# Side-chain changes at the interface between a nanobody and a CHC2 zinc finger protein

The target was a CHC2 zinc finger domain-containing protein from Bacillaceae: MYYPKEKINEAKAQFNLAVYIEQRTGSRAVRAGQGYFINPCPFCGHKNHFFVNEDKGLFRSFSPNCDYVSGDIITFIEKYEQVSRKEALYRFMEMVTSNMSKSI

The starting binder was a 122-residue nanobody: QVQLQESGGGSVQPGGSLTLSCAASGYTRIIFGTGWFRQAPGKENEGVAAILKILGPTTYADSVKGRFTISRDNAKDTVYLRMNSLKPEDTAIYYCASSTRYQGGDSAFDYWGQGTQVTVSS

Computed backbone of the complex, before any changes:
Amino acid sequence: MYYPKEKINEAKAQFNLAVYIEQRTGSRAVRAGQGYFINPCPFCGHKNHFFVNEDKGLFRSFSPNCDYVSGDIITFIEKYEQVSRKEALYRFMEMVTSNMSKSI
Amino acid sequence: QVQLQESGGGSVQPGGSLTLSCAASGYTRIIFGTGWFRQAPGKENEGVAAILKILGPTTYADSVKGRFTISRDNAKDTVYLRMNSLKPEDTAIYYCASSTRYQGGDSAFDYWGQGTQVTVSS
Repeated sequence: MYYPKEKINEAKAQFNLAVYIEQRTGSRAVRAGQGYFINPCPFCGHKNHFFVNEDKGLFRSFSPNCDYVSGDIITFIEKYEQVSRKEALYRFMEMVTSNMSKSI
Repeated sequence: QVQLQESGGGSVQPGGSLTLSCAASGYTRIIFGTGWFRQAPGKENEGVAAILKILGPTTYADSVKGRFTISRDNAKDTVYLRMNSLKPEDTAIYYCASSTRYQGGDSAFDYWGQGTQVTVSS
């Protein structure tokens, strides 16, 4: 209703997931191959198992301590902020469409 | 790191037009948005226009709406400010600035160019 799927997908494709996670969590993105490990992991606090693929804009945990959580920015907001997927989508689109208006 | 280079400033008569360019270089993947700011002598810096990299929404100061247009060419990492119907009160040093913060605020602009002078003289 608020946004066509095409606009949501376009926004996700342009979004820098690793930078966002650093800013939101204080963790550091460490370059590794096609992306970044996020250390410490935002969910369990351990190192070298939470990976962000730079080109796909997807994350994946390789640890049972965070239930192998994976997904895109919408899933990250949903799981990290503990909100519904509808609310996570709303927050993502709000962030990418209206965030600079107060500065001007 | 990101570097910004403005160009296109100069002198025009009232009613004239200029187009400013802001070329970004370095690790431009971290840029979320780019804005134009201006500072006239003895005045505080003020926001003029901004454009987000994602989906391209734009914002304008009330004083420039309808006269100025901000746009971007992502392939060139360049943002433009087309200024029409220029007035003497538009005279200022114009700076481009880039934001790398997805959570906004006045301090969201982390990288700044050196500025380009625009003079509108009657």

The site was largely helical. The binder's CDR2 loop lay against target residues Glu10 to Phe15 and against the C-terminal helix around Val96, Thr97 and Met100. CDR3 reached that helix and the stretch from Phe15 to Gln23, while CDR1 extended to the target's Tyr36 and Glu54. Residues are numbered sequentially along each chain, without an antibody numbering scheme.

All structures and effects described here were computed, with a prediction rather than an experiment deciding each outcome. Every variant was made from, and compared with, the best design so far, called the working design.

## CDR2 and the surrounding contacts

Y27R+L52D was predicted to destabilize the complex severely. Binder Tyr27 had hydrogen-bonded to target Tyr36 and Glu54, and binder Leu52 had rested against Thr97 and Met100. The variant could not be placed reliably on the target. Burying a carboxylate beside methionine is a plausible cause, although the two mutations were not separated.

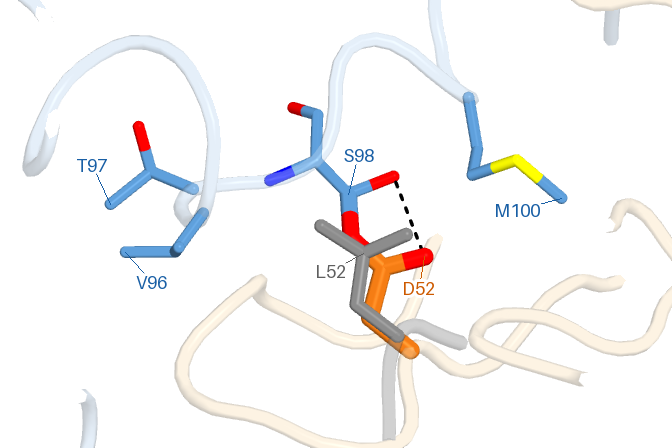
L52D near Val96, Thr97 and Met100, with the old side chain in gray, the new one in orange and target residues in blue. The close-ups each come from a single predicted structure, whose polar contacts are dashed; some don't hold up in repeat predictions, and the text doesn't count them.

L55Y ranked far worse. The leucine had contacted target Glu10 and Ala11 while its backbone hydrogen-bonded to Gln14. With tyrosine, the binding mode became uncertain, suggesting that a long, rigid ring fitted this surface poorly.

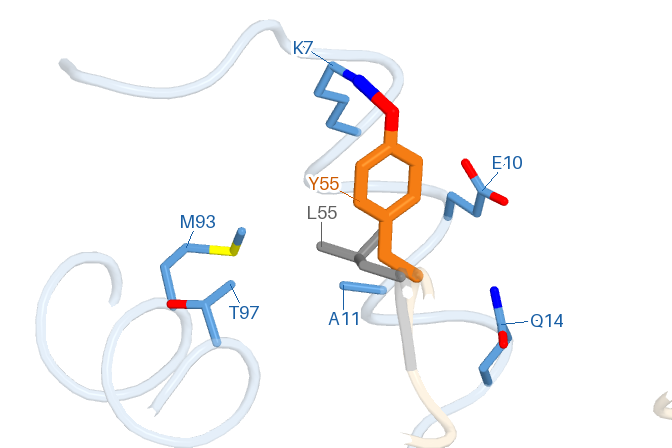
L55Y beside target Lys7, Glu10, Ala11 and Gln14.

D106N left predicted binding essentially unchanged. This CDR3 aspartate had only grazed target Ser103, and asparagine made no consistent contact, so the charge seemed to matter little. The starting sequence remained the working design.

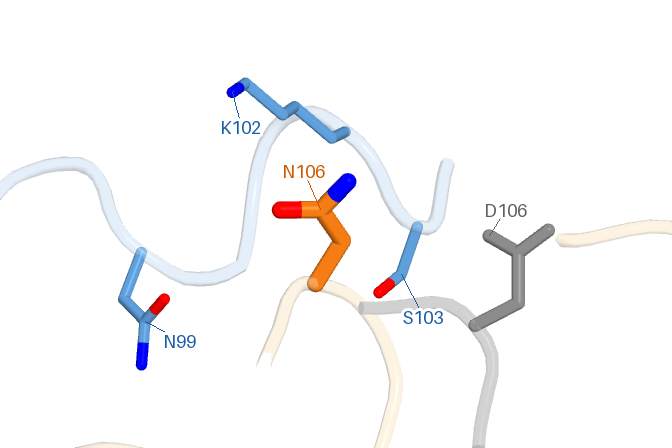
D106N near target Asn99, Lys102 and Ser103, with the old binder laid onto the new pose.

Y27F+A50V was predicted to be harmless but was not adopted. Without its hydroxyl, binder residue 27 lost both hydrogen bonds. Val50 kept the alanine's contact with target Ile104 and added Met100, while binder Ser99 also reached Met100 and Phe32 left target Asn99. Either the hydrogen bonds contributed little or the added packing offset their loss.

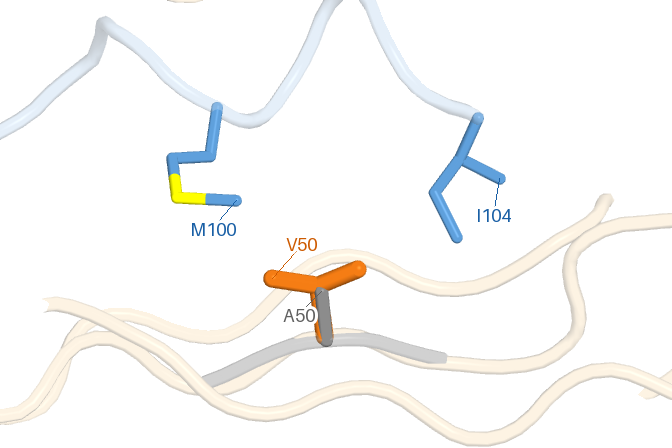
A50V beside target Met100 and Ile104.

With I51G+I54T, the modelled interaction became much weaker, and no dependable pose emerged. Binder Ile51 had merely brushed Met100, but Ile54 had occupied a mostly nonpolar pocket formed by target Ala11, Gln14, Phe15 and Val96. A smaller, polar threonine probably filled it poorly, though glycine may also have loosened the loop.

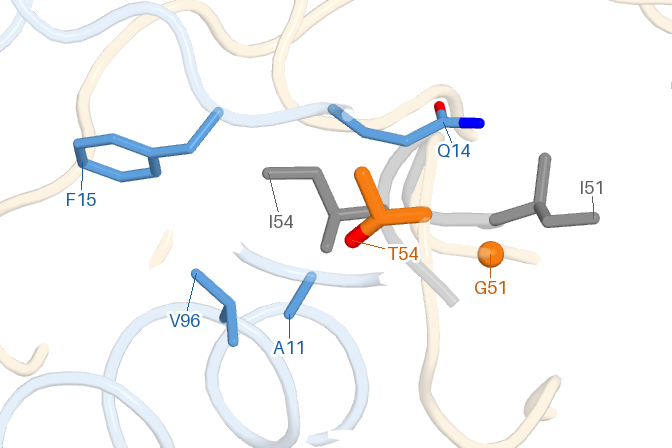
I54T and I51G, with target Ala11, Gln14, Phe15 and Val96.

L52N+L55P was predicted to be very harmful and left the binder's position unresolved. Both leucines had supplied nonpolar contacts. Asparagine would bring a polar amide against target Thr97 and Met100, and proline could distort the backbone that bonded to Gln14. Either might account for the result.

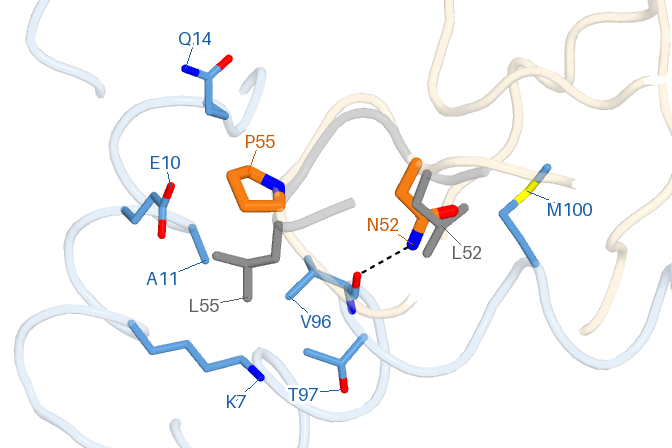
L52N and L55P among target Glu10, Ala11, Gln14, Thr97 and Met100.

L52I+D106A ranked about level with the working design and was set aside. Ile52 kept target Met100 but lost Thr97, binder Ala50 gained Met100, and the backbone of Ala106 hydrogen-bonded to target Ser103. Unlike the variants with aspartate or asparagine at 52, this one preserved the hydrophobic character that the position appeared to need.

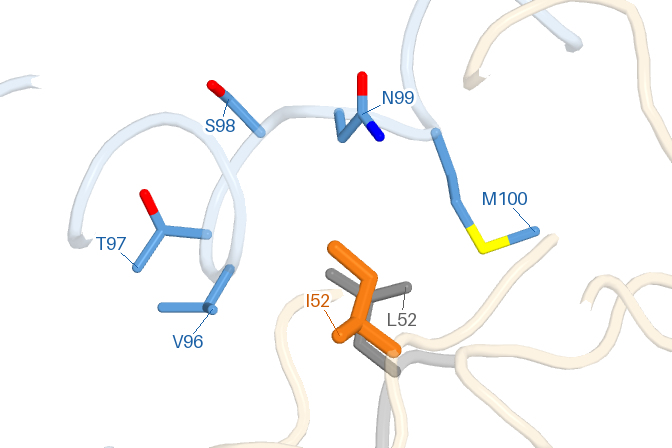
L52I beside the target segment from Val96 to Met100.

I54W+T100Y greatly reduced predicted binding, and the model found no convincing placement. Tryptophan was probably too large for the pocket that had held Ile54. However, binder Thr100 had made a backbone hydrogen bond to target Gln23, and a tyrosine there could also have interfered.

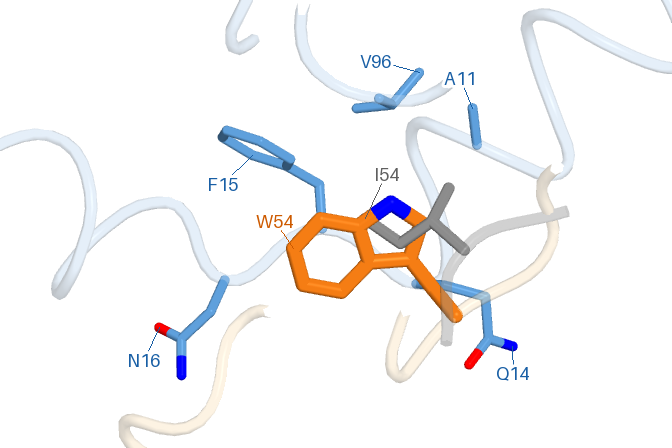
I54W at target Ala11, Gln14, Phe15 and Val96.

## The Gln23 edge, the Phe15 pocket and the flanking residues

R101D ranked worse. This CDR3 arginine had made only glancing contact with target Gln23 and Asn99, and aspartate retained just the former. Neighboring Tyr102 lost its packing against target Asn16. The charge reversal may have shifted the loop, but these small changes did not clearly explain the outcome.

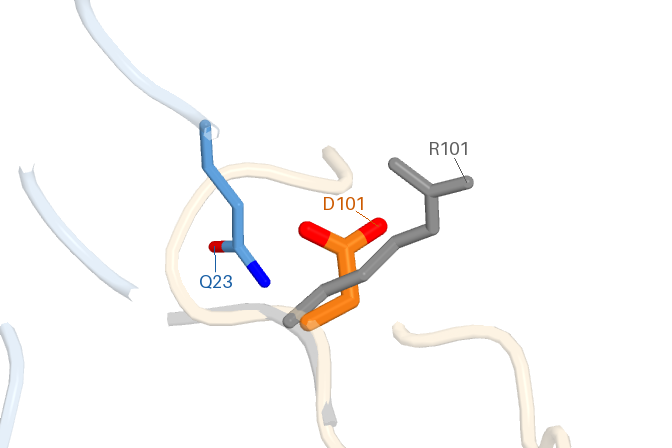
R101D near target Gln23.

I54Y was predicted to destabilize the complex strongly, leaving no well-defined arrangement. This single mutation showed that replacing Ile54 was enough to cause a large predicted loss. Together with the threonine and tryptophan variants, it suggested that the pocket beside target Phe15 and Val96 favored a medium-sized aliphatic side chain.

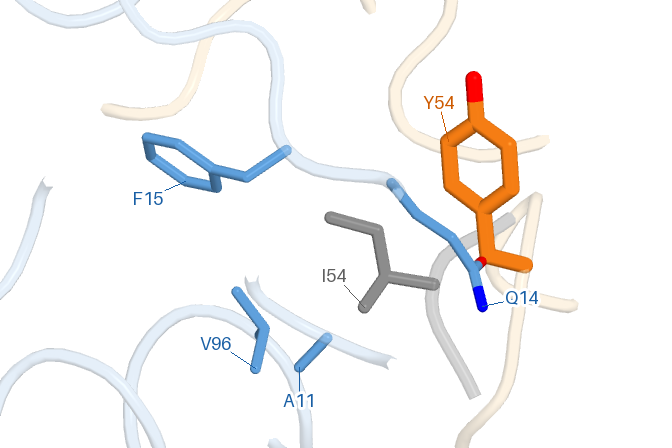
I54Y among target Ala11, Gln14, Phe15 and Val96, with the variant laid onto the earlier design's pose.

For G33L+L55T, the modelled interaction was far weaker. Leu33, like the glycine before it, scarcely reached target Met100. Thr55 gave up Glu10, Ala11 and Gln14, instead lying against Val96 and Thr97 and hydrogen-bonding to the Val96 backbone. Binder Phe32 lost Asn99, and Phe109 lost Met100. CDR2 appeared to have shifted, though either mutation could have been responsible.

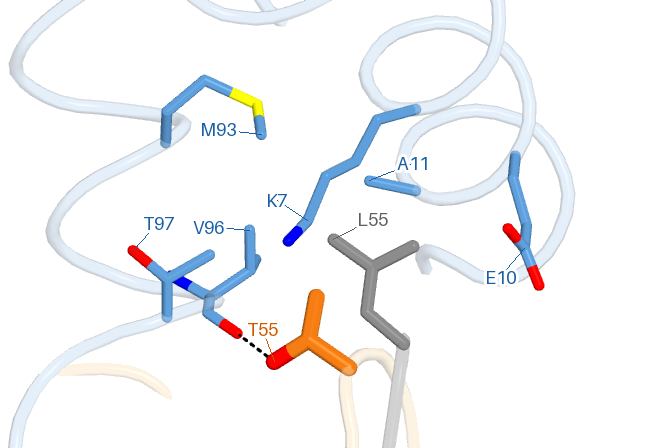
L55T with target Glu10, Ala11, Val96 and Thr97.

F32V+A50H made little difference to predicted binding, so the starting sequence was retained. Val32 lost the ring's contacts with target Val96 and Asn99, and His50 traded Ile104 for a marginal approach to Asn99. Binder Tyr27, Leu52 and Tyr102 also shed contacts, while Gln103 gained target Met95. The contacts did not explain why these losses were tolerated.

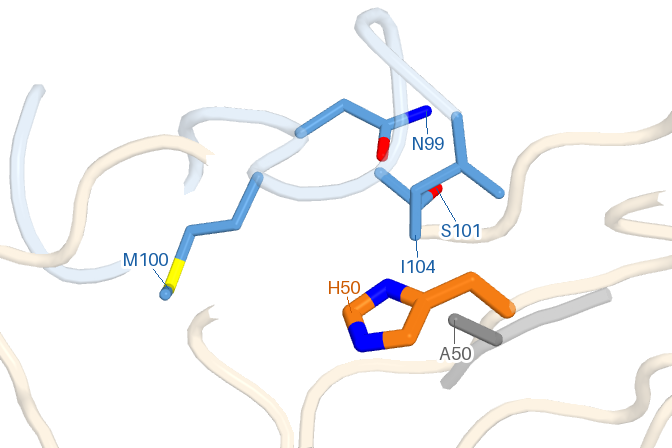
A50H near target Asn99, Met100, Ser101 and Ile104.

## Along the target's C-terminal helix

G104Y was predicted to stabilize the complex and became the working design. Glycine had offered only a backbone hydrogen bond to target Asn99, whereas tyrosine lay against Tyr90, Arg91 and Glu94. An aromatic ring suits such a surface because it can cover another ring and the hydrocarbon stems of charged side chains.

Binder Phe32 also gained target Met95, Leu52 gained Val96, and Gln103 hydrogen-bonded to Gln23. Tyr102 lost its Met95 contact and its hydrogen bonds to Asn16 and Asn99, but the broader interface apparently outweighed this.

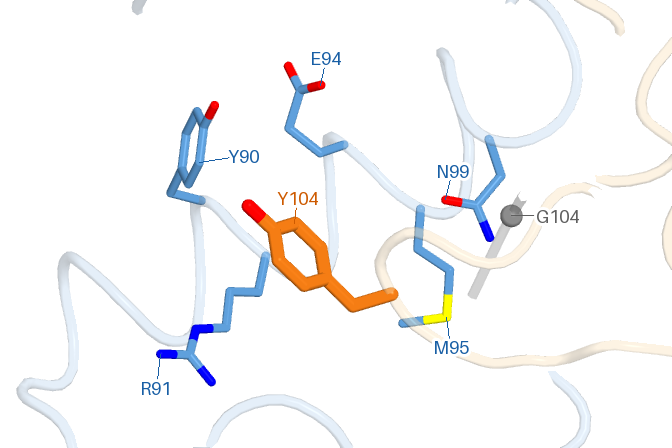
G104Y with target Tyr90, Arg91, Glu94 and Asn99, the old binder laid onto the new pose.

I51K+F109I ranked far below the new working design. Lys51 lost the isoleucine's faint contact with target Met100, and Ile109 kept Met100 but, unlike phenylalanine, missed Ser103. Despite some gains elsewhere, binder Leu52 lost Met100, Leu55 lost Glu10 and Phe32 lost Met95. Either the smaller residue at 109 or a charge at the base of CDR2 could have disturbed the fit.

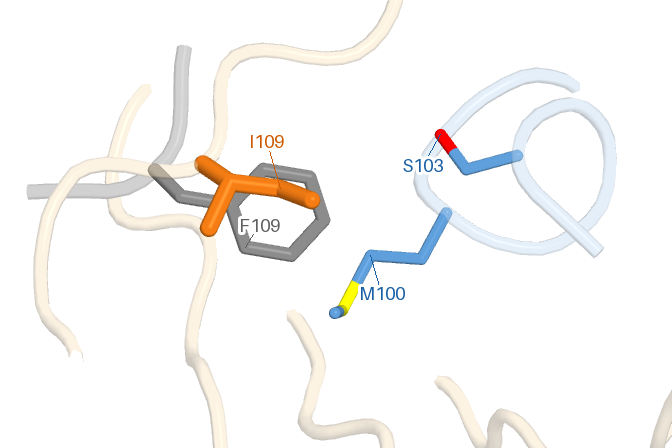
F109I beside target Met100 and Ser103.

Y104G+D106V sharply reduced predicted binding. Restoring glycine removed the contacts with target Tyr90, Arg91 and Glu94, and binder Phe32 and Leu52 lost Met95 and Val96, respectively. Val106 exchanged the aspartate's backbone hydrogen bond to Asn99 for one to Ser103, against which it also rested. Losing the ring probably explained much of the decline, although valine may have contributed.

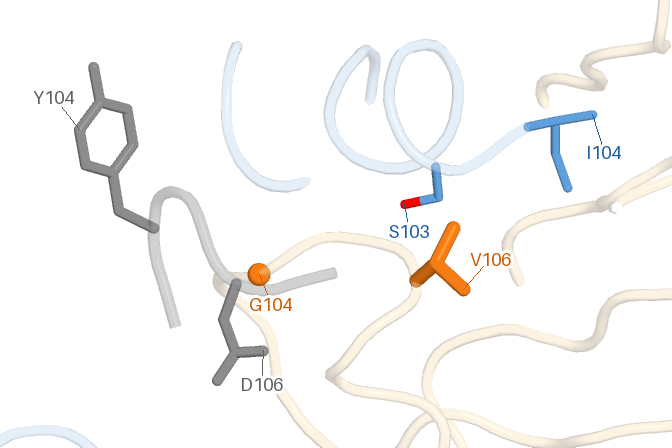
Y104G and D106V with target Ser103 and Ile104, the old binder laid onto the new pose.

L52I+P57F improved predicted binding and was carried forward alongside G104Y. Ile52 kept the leucine's contacts with target Val96, Thr97 and Met100 and added Ser98. Phe57 met Thr97, as proline had, but offered a larger nonpolar face. Binder Leu55 regained its backbone hydrogen bond to Gln14, while Gln103 lost its bond to Gln23. CDR2 may have settled more snugly, but neither mutation was tested alone.

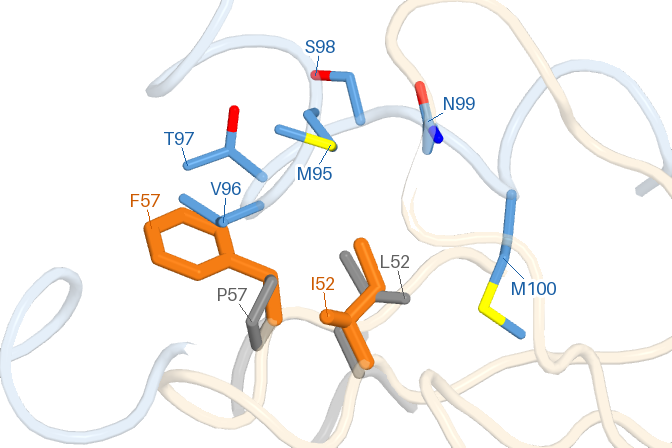
L52I and P57F along the target segment from Met95 to Met100.

Y104D+D106H was predicted to be strongly harmful. Asp104 made no lasting contact where tyrosine had covered three target residues, and His106 rested against target Lys102 in place of the backbone bond to Asn99. Binder Phe32, Ile52 and Tyr102 lost Met95, Val96 and Asn16, respectively. Aspartate lacks the ring's surface and might be repelled by Glu94, though the histidine's share was unknown.

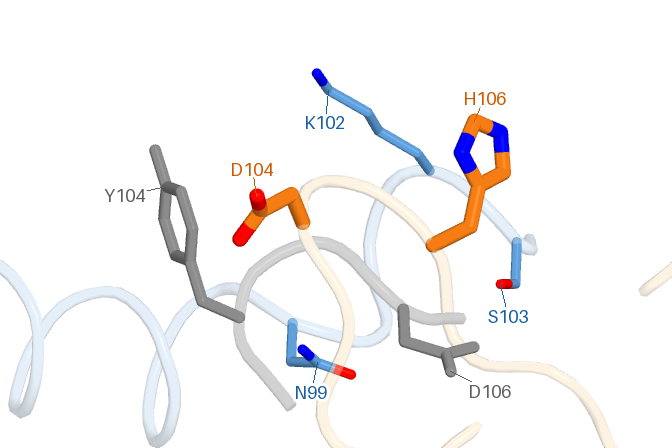
Y104D and D106H with target Asn99, Lys102 and Ser103, the old binder laid onto the new pose.

## What the target favors

The best design carried L52I+P57F+G104Y, ranked far better than the start and had a confidently predicted interface: QVQLQESGGGSVQPGGSLTLSCAASGYTRIIFGTGWFRQAPGKENEGVAAIIKILGFTTYADSVKGRFTISRDNAKDTVYLRMNSLKPEDTAIYYCASSTRYQYGDSAFDYWGQGTQVTVSS

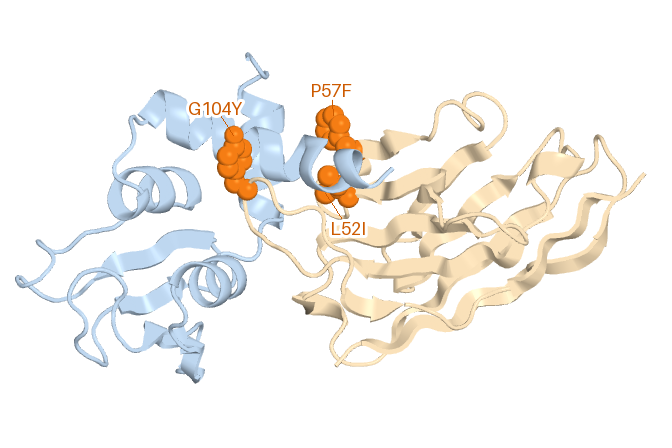
The final complex, with the target in pale blue, the binder in pale orange and side chains that differ from the start as orange spheres.

The predictions favor aliphatic side chains at three CDR2 positions: isoleucine at 54 in the pocket by target Phe15 and Val96, leucine at 55 against Glu10 and Ala11, and leucine or isoleucine at 52 against Val96 to Met100. Phenylalanine at 57 was favorable in combination with Ile52.

In CDR3, they favor tyrosine at 104, covering target Tyr90, Arg91 and Glu94. Arg101 and, less certainly, Phe109 appear worth keeping. Tyr102 contacted target Phe15, Val19 and Tyr20 but was never varied. Binder positions 27, 32, 50 and 106 tolerated some substitutions in the starting background.

The predictions argue most directly against tyrosine at 54 or 55 and aspartate at 101. Paired mutations also caution against polar residues at 52, threonine or tryptophan at 54, proline or threonine at 55, replacing Ile51 with glycine or lysine, and giving up the ring at 104.